# Side-chain variation in a minibinder against Cro

The target was regulatory protein 30 (Cro) from Enterobacterales.

Target sequence: MINKKSQSSTPLEKAINAVGGSQKVLAEKVGVTPQAINMLKKRGGTLPVKKMRKYEEVTGLPREVLYPGIFAA

Starting binder sequence: TMNIEERAKRIFDEVMEDALDILGFKGKKRIEGRYILKEKFYPLALEKLKTEDDEDLEEFLAVKFVKELVRYLQ

The predicted pose of the binder on its target:
């Protein structure tokens, strides 16, 4: 049912990969439930802006990668 | 319980200060940033609170604020 994108991964997928590929580990490090991560997946893999600093800290990824809809020019 | 205007102001201010922190606004720029966000978005926040719960309003405002402040820096 769910199609893979033909080119690039979502910000959520990049965040998961940055912590070693475990969705559970990402949830633990960010301080959210696994259900919250599942909700982000269902919504298309966009990360919540209110948690931006936490996602940057946990993943080590720049905000332009995590939030391309806001920071990509 | 807190009235609608008090709730809206509290939520707005919390999200606003966090957005300013995220983008490193300090001193005069921070004062200008607050003025811009309040003038542009406070009436919208009041309307949204009538139909949205606090958590949804917070994310809605966070997106709007960060986008606006980024535009201001450019």
């Amino acid at each position: 049912m769910i199609n893979k994108k033909s080119q690039s991964s979502t910000p959520l997928e990049k965040a998961i990969n940055a912590v070693g590929g475990s969705q559970k580990v990402l949830a633990e490090k960010v301080g959210v439930t696994p259900q919250a991560i599942n909700m982000l997946k269902k919504r298309g893999g966009t990360l919540p802006v209110k948690k931006m600093r936490k996602y940057e800290e946990v993943t080590g990824l720049p905000r332009e990668v995590l939030y391309p809809g806001i920071f990509a020019a | 319980t807190m009235n609608i205007e008090e709730r809206a102001k509290r939520i707005f201010d919390e999200v606003m200060e966090d957005a300013l922190d995220i983008l490193g606004f300090k001193g005069k720029k921070r004062i200008e940033g607050r003025y811009i966000l309040k003038e542009k978005f406070y009436p919208l926040a009041l309307e949204k609170l009538k139909t949205e719960d606090d958590e949804d309003l917070e994310e809605f405002l966070a997106v709007k604020f960060v986008k606006e402040l980024v535009r201001y820096l450019q």

All structures and effects on binding described here were computed, and none was measured in an experiment.

## Helix 1 and the target's helical surface

The first mutant, I22A, ranked better than the starting design and became the template, the design on which further mutations were made. In helix 1 of the binder, I22 had rested against the target's M52 and R53 and made a backbone hydrogen bond to its R63. Alanine gave up the M52 contact but kept the other two interactions. A hydrogen bond made through the backbone needs no particular side chain, and the result suggested that a methyl group fitted here more comfortably than branched isoleucine.

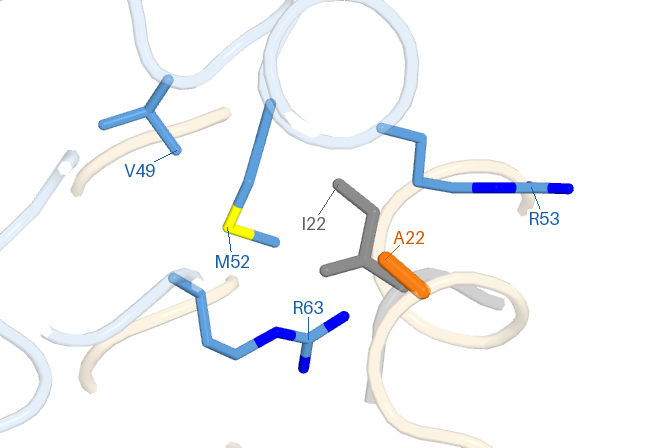
I22A is shown beside the target's V49, M52, R53 and R63, with the old side chain in gray, the new one in orange and target residues in blue. Each close-up shows one of several predicted models, with close polar atoms joined by dashes; only those that persist from model to model count as bonds in the text.

At the next position, L23A ranked far worse than the template. The binder's L23 had lain against the aromatic ring of the target's F71, and with alanine in its place the binder could not be positioned reliably. Alanine was probably too short to reach the ring, so the same truncation had opposite effects at neighboring positions.

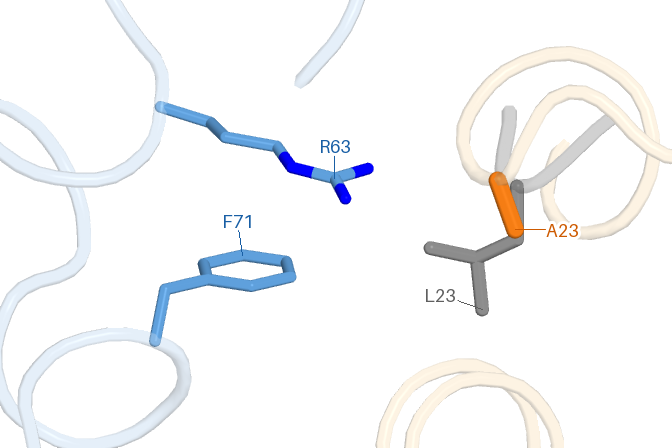
L23A is shown with the target's R63 and F71.

The double mutant A22F+E55D ranked far worse. Phenylalanine reached the target's M52, R53 and R63, while the binder's V66 lost its contact with the target's F71. Binder position 55 only grazed the target's K50, whether as glutamate or aspartate. A bulky ring at position 22 may have pried part of the interface apart, although the two mutations were not tested separately.

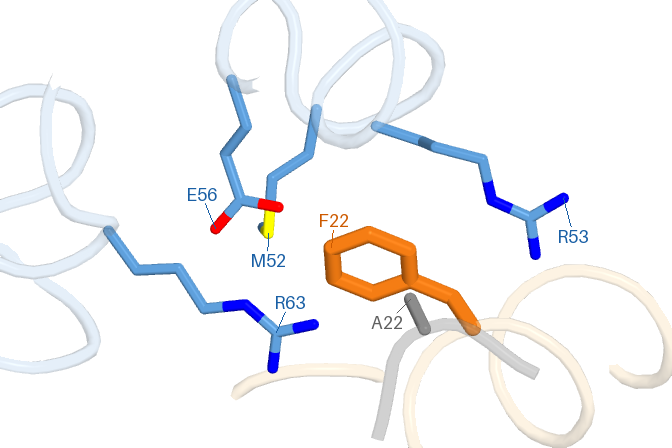
A22F is shown among the target's M52, R53, E56 and R63.

## The acidic side chains and helix 2

In helix 3, E59L+V63L ranked far worse. The binder's E59 had lain against P48 and V49 in a target loop and hydrogen-bonded to the backbone of V49 and K50, while the binder's V63 also touched V49. The mutant gave no dependable model of the complex. A leucine side chain cannot accept hydrogen bonds from backbone amides, which offered a likely explanation, but crowding by the larger residue at position 63 could also have contributed.

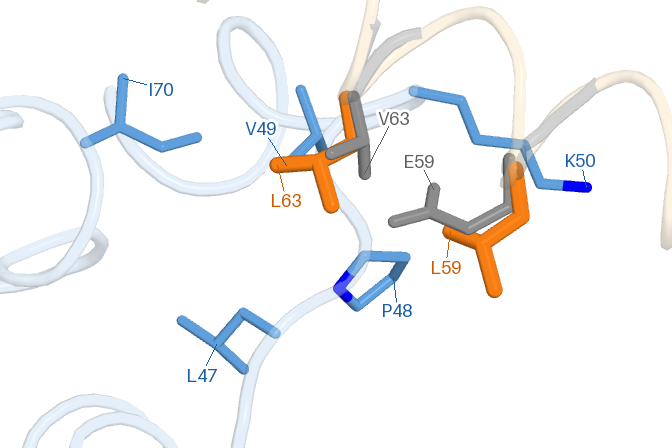
E59L+V63L is overlaid on the earlier design's pose, beside the target's L47, P48, V49, K50 and I70.

Combining mutations in two helices, D18E+E58I ranked far worse. In the template, D18 made only marginal contact with the target's R53, whereas E58 formed a salt bridge with the target's K50. The mutant's placement was too uncertain to assign contacts. Of the two changes, losing the charge at position 58 seemed the likelier cause, since D18E merely lengthened an acid that was hardly engaged.

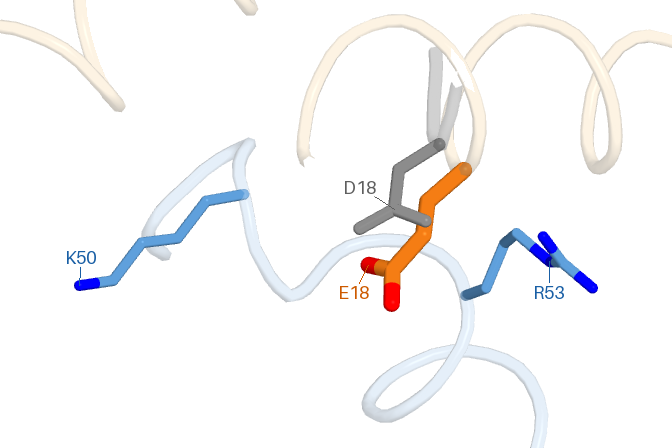
D18E is overlaid on the earlier design's pose, with the target's K50 and R53.

In helix 2, Y35K+L49A ranked better, and both mutations joined I22A in the template. Neither binder position touched the target consistently, before or after the change, so the contacts did not explain the gain. Replacing two large, mostly nonpolar residues might have altered how the binder's own helices settled together, but neither mutation could be credited individually.

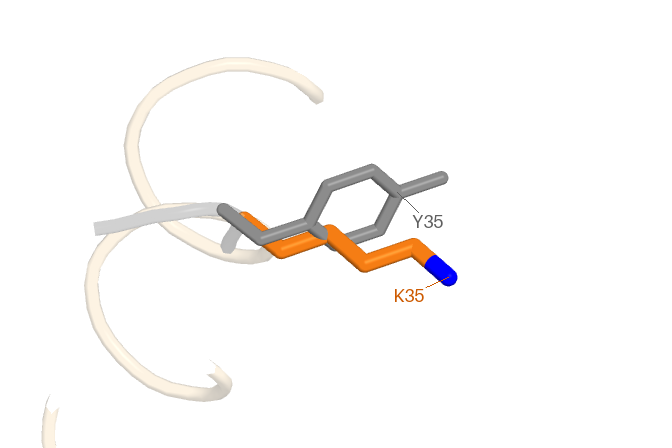
Y35K is shown with no target residue near enough to be drawn.

## Contacts with the target's F71, K50 and R53

The mutant T1S+L23M ranked better and was adopted as the template. Binder residue 1, in a loop, had no lasting contact with the target in either form. At position 23, methionine took over leucine's contact with the target's F71. Its long, flexible, sulfur-containing side chain may have adapted more closely to the ring, although a contribution from T1S could not be excluded.

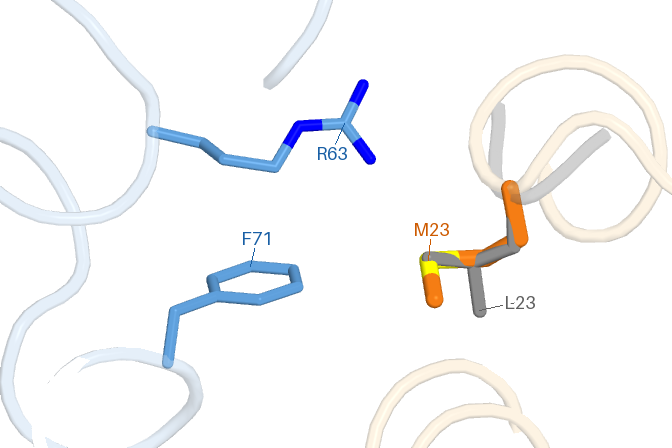
L23M is shown next to the target's R63 and F71.

As a single mutation, E58L ranked far worse. The binder's glutamate had paired with the positive charge of the target's K50, and leucine scarcely brushed that residue. The two side chains are of broadly similar size, so the result pointed to the carboxylate, and the salt bridge it formed, as the valuable feature.

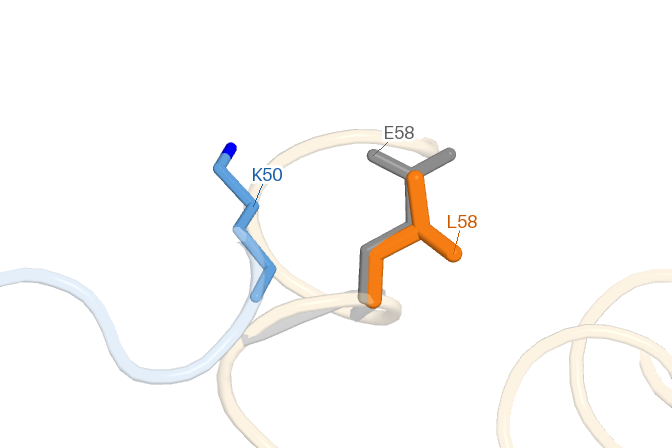
E58L is shown with the target's K50.

E47K+A62F produced a far worse ranking. The binder's E47, in helix 2, had no regular partner on the target, but A62 in helix 3 sat directly against the target's V49 and K50. No trustworthy arrangement emerged for the mutant. Where an alanine touches a partner, the main chain must approach closely, so phenylalanine probably lacked room, though this pair alone could not rule out an effect of the charge reversal.

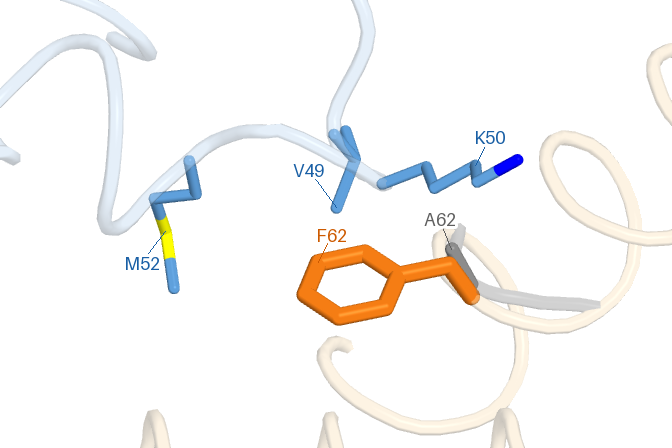
A62F is overlaid on the earlier design's pose, near the target's V49, K50 and M52.

The pair D21L+E58Q ranked far worse. The binder's D21 had been at the fringe of the target's R53, and E58 had held the salt bridge to K50; the mutant could not be placed with confidence. Glutamine keeps the shape of glutamate and can form hydrogen bonds, but it is uncharged. The outcome agreed with a need for negative charge at position 58, with the share due to D21L unknown.

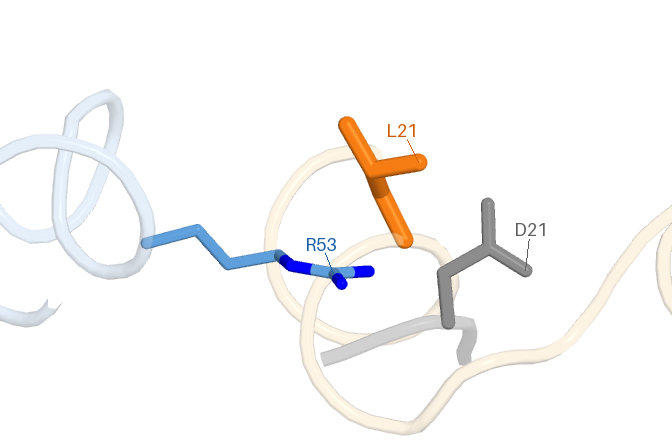
D21L is shown beside the target's R53.

Tested by itself, A62F ranked far worse. The close fit of the binder's alanine against the target's V49 and K50 again gave way to an uncertain placement. Phenylalanine was therefore enough to disrupt the predicted complex without E47K, most plausibly by holding helix 3 away from the target loop.

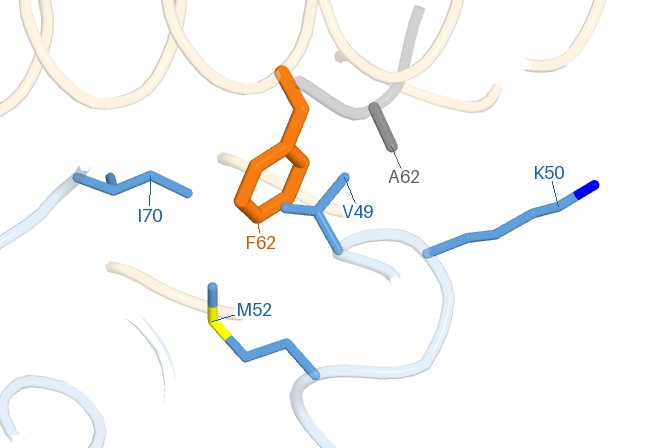
A62F is shown with the target's V49, K50, M52 and I70.

The reversion A22I ranked worse than the template. Isoleucine regained the contact with the target's M52 and kept both the R53 contact and the backbone hydrogen bond to R63. The binder's D18 also recovered a salt bridge with R53 that had been present in the starting design. These added contacts did not account for the decline, but alanine had now outranked isoleucine in two backgrounds. A side chain can touch more of the target and still fit less well.

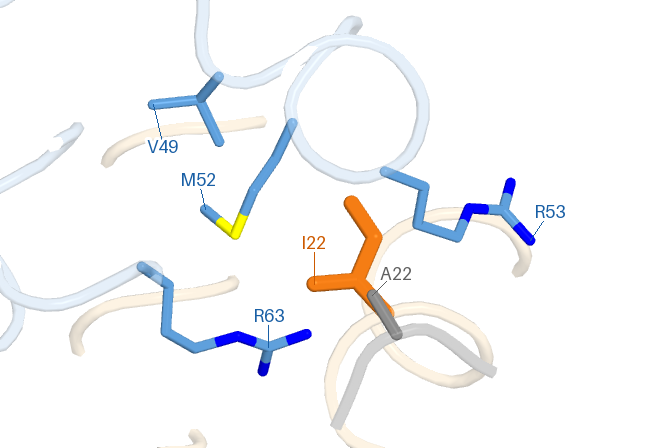
A22I is shown among the target's V49, M52, R53 and R63.

With E58D+K67L, the design ranked worse. Aspartate preserved the charge at binder position 58 but, being one methylene group shorter, hardly reached the target's K50, and the salt bridge was lost. Leucine at binder position 67 lay against the target's I70, as lysine had. Reach as well as charge thus appeared to matter at position 58, though the effect of K67L was not isolated.

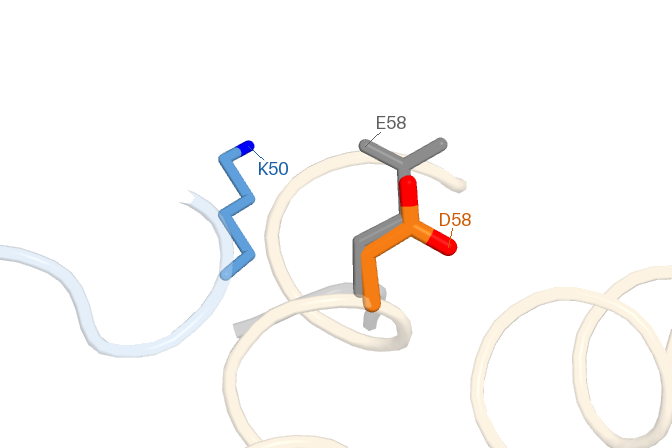
E58D is shown with the target's K50.

## The target loop and the surface around R63

The mutant E59Y ranked far worse. The binder's contacts from this position to the target's P48 and V49, and its hydrogen bonds to the loop backbone, were replaced by tyrosine contacts with the target's T46 and I70. The whole binder moved, so that its D53, E55 and D56 formed salt bridges with the target's R43. Meanwhile, its A22 left the target's R53, and its E58 and A62 lost their interactions with K50. The new charge pairs did not compensate, suggesting that E59 helped to set the alignment of the entire interface.

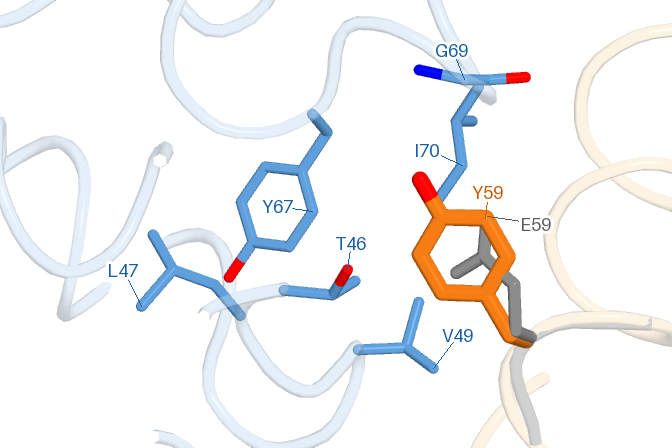
E59Y is shown with the old binder overlaid on the new pose, near target residues including T46, V49 and I70.

Back in helix 1, M23E ranked far worse. Methionine had covered the target's F71, whereas glutamate formed a salt bridge with the target's R63, and the backbone hydrogen bond from the binder's A22 to that arginine disappeared. A nearby opposite charge was apparently poor compensation for losing both a nonpolar contact and a neighbor's hydrogen bond.

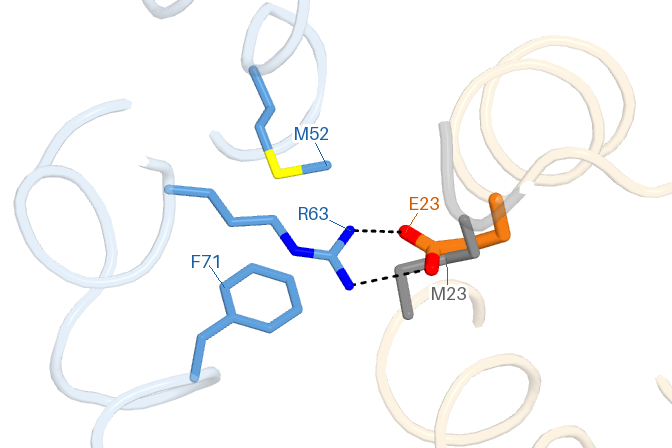
M23E is shown with the target's M52, R63 and F71.

E59M+V70L gave a far worse ranking. Leucine at binder position 70 still touched the target's F71, but methionine at position 59 lost the loop hydrogen bonds and lay against the target's T46. The binder shifted, bringing its D18 against the target's K50, its A22 against M52 and its E55 into a salt bridge with R43. Lost in exchange were the A22 interactions with R53 and R63 and the E58 salt bridge to K50. The resemblance to E59Y implicated the missing carboxylate, without clearing V70L.

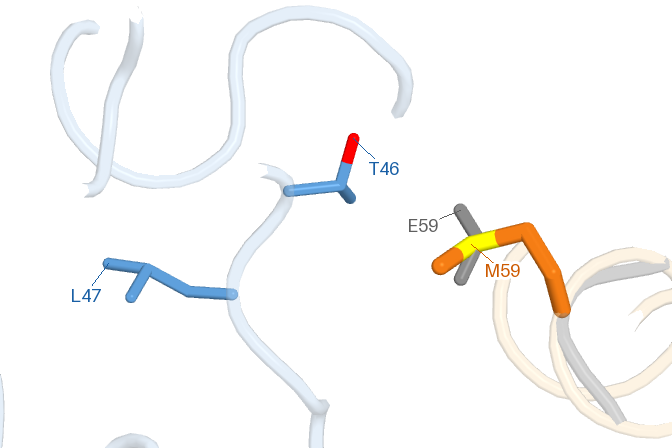
E59M is shown with the old binder overlaid on the new pose, beside the target's T46 and L47.

The combination M23G+V66I ranked far worse. In the template, both binder residues touched the target's F71, and V66 also touched V49; for the mutant, no reliable binding geometry was predicted. Glycine removes the side chain and tends to destabilize helices, so the outcome was in keeping with L23A. The extra bulk of isoleucine at position 66 might have added to the effect.

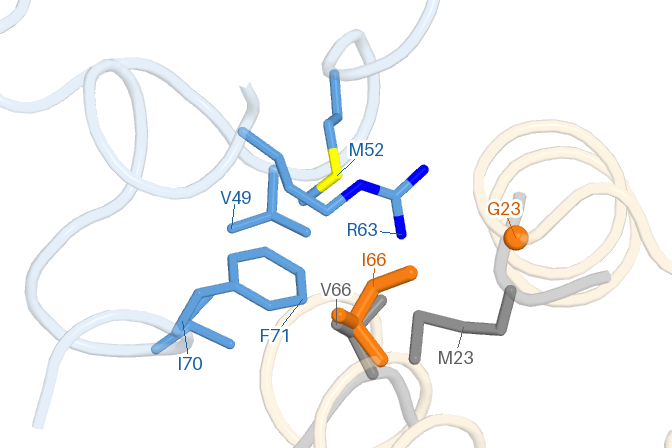
M23G+V66I is shown with the target's V49, M52, R63, I70 and F71.

M23D+V70I likewise ranked far worse. The isoleucine introduced into the binder maintained valine's contact with the target's F71. Aspartate at position 23 behaved as glutamate had, exchanging F71 for a salt bridge with the target's R63 while the binder's A22 lost its backbone hydrogen bond. This repeated pattern made the acid the more probable cause.

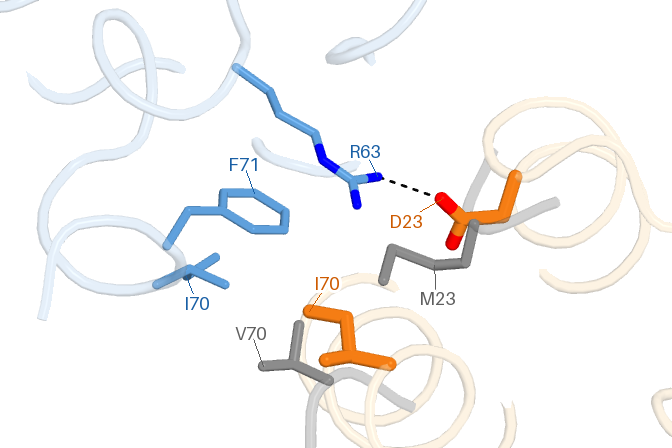
M23D+V70I is shown near the target's R63, I70 and F71.

D21S ranked about the same as the template and was not carried forward. Aspartate and serine at this binder position both made only glancing contact with the target's R53. Unlike the charge of E58, the charge of D21 seemed to contribute little, presumably because it formed no salt bridge.

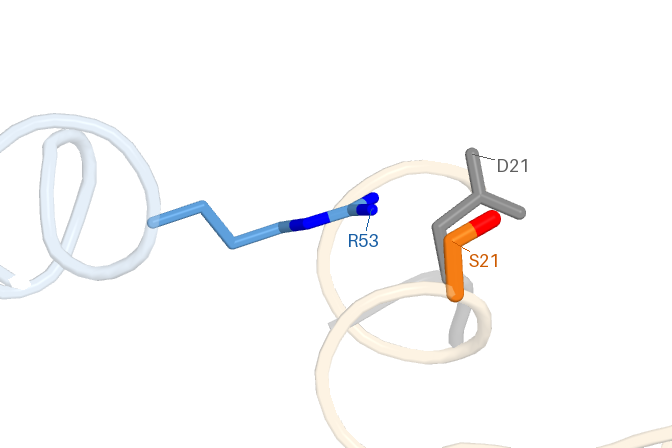
D21S is shown beside the target's R53.

## The interface as a whole

The best design was I22A+Y35K+L49A+T1S+L23M, which ranked far better than the starting binder.

Its sequence was: SMNIEERAKRIFDEVMEDALDAMGFKGKKRIEGRKILKEKFYPLALEKAKTEDDEDLEEFLAVKFVKELVRYLQ

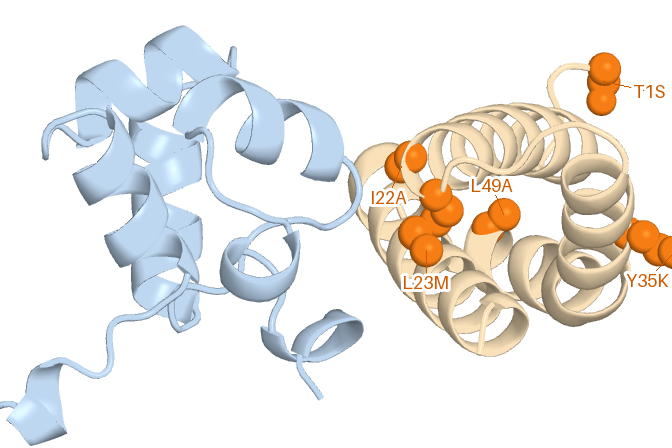
The final complex is shown with the target in pale blue, the binder in pale orange and the side chains that differ from the start as orange spheres.

The predictions favored a binder that met Cro's loop with two glutamates and a small residue on helix 3. The binder's E58 supplied the charge and reach for a salt bridge with the target's K50, E59 hydrogen-bonded to the backbone of V49 and K50, and A62 allowed a close approach to both. The binder's V63, V66, K67 and V70 extended the contact over the target's nonpolar V49, I70 and F71, although their individual requirements remained uncertain because each was mutated only in a pair.

On helix 1, the predictions favored small alanine at position 22, with its backbone hydrogen bond to the target's R63, and a sizeable nonpolar residue, methionine or leucine, at position 23 against F71. Position 21 tolerated serine. For predicted binding, the changes to avoid were added bulk at positions 22 and 62, a tiny or acidic residue at position 23, and replacement of either E58 or E59, even when new salt bridges appeared elsewhere.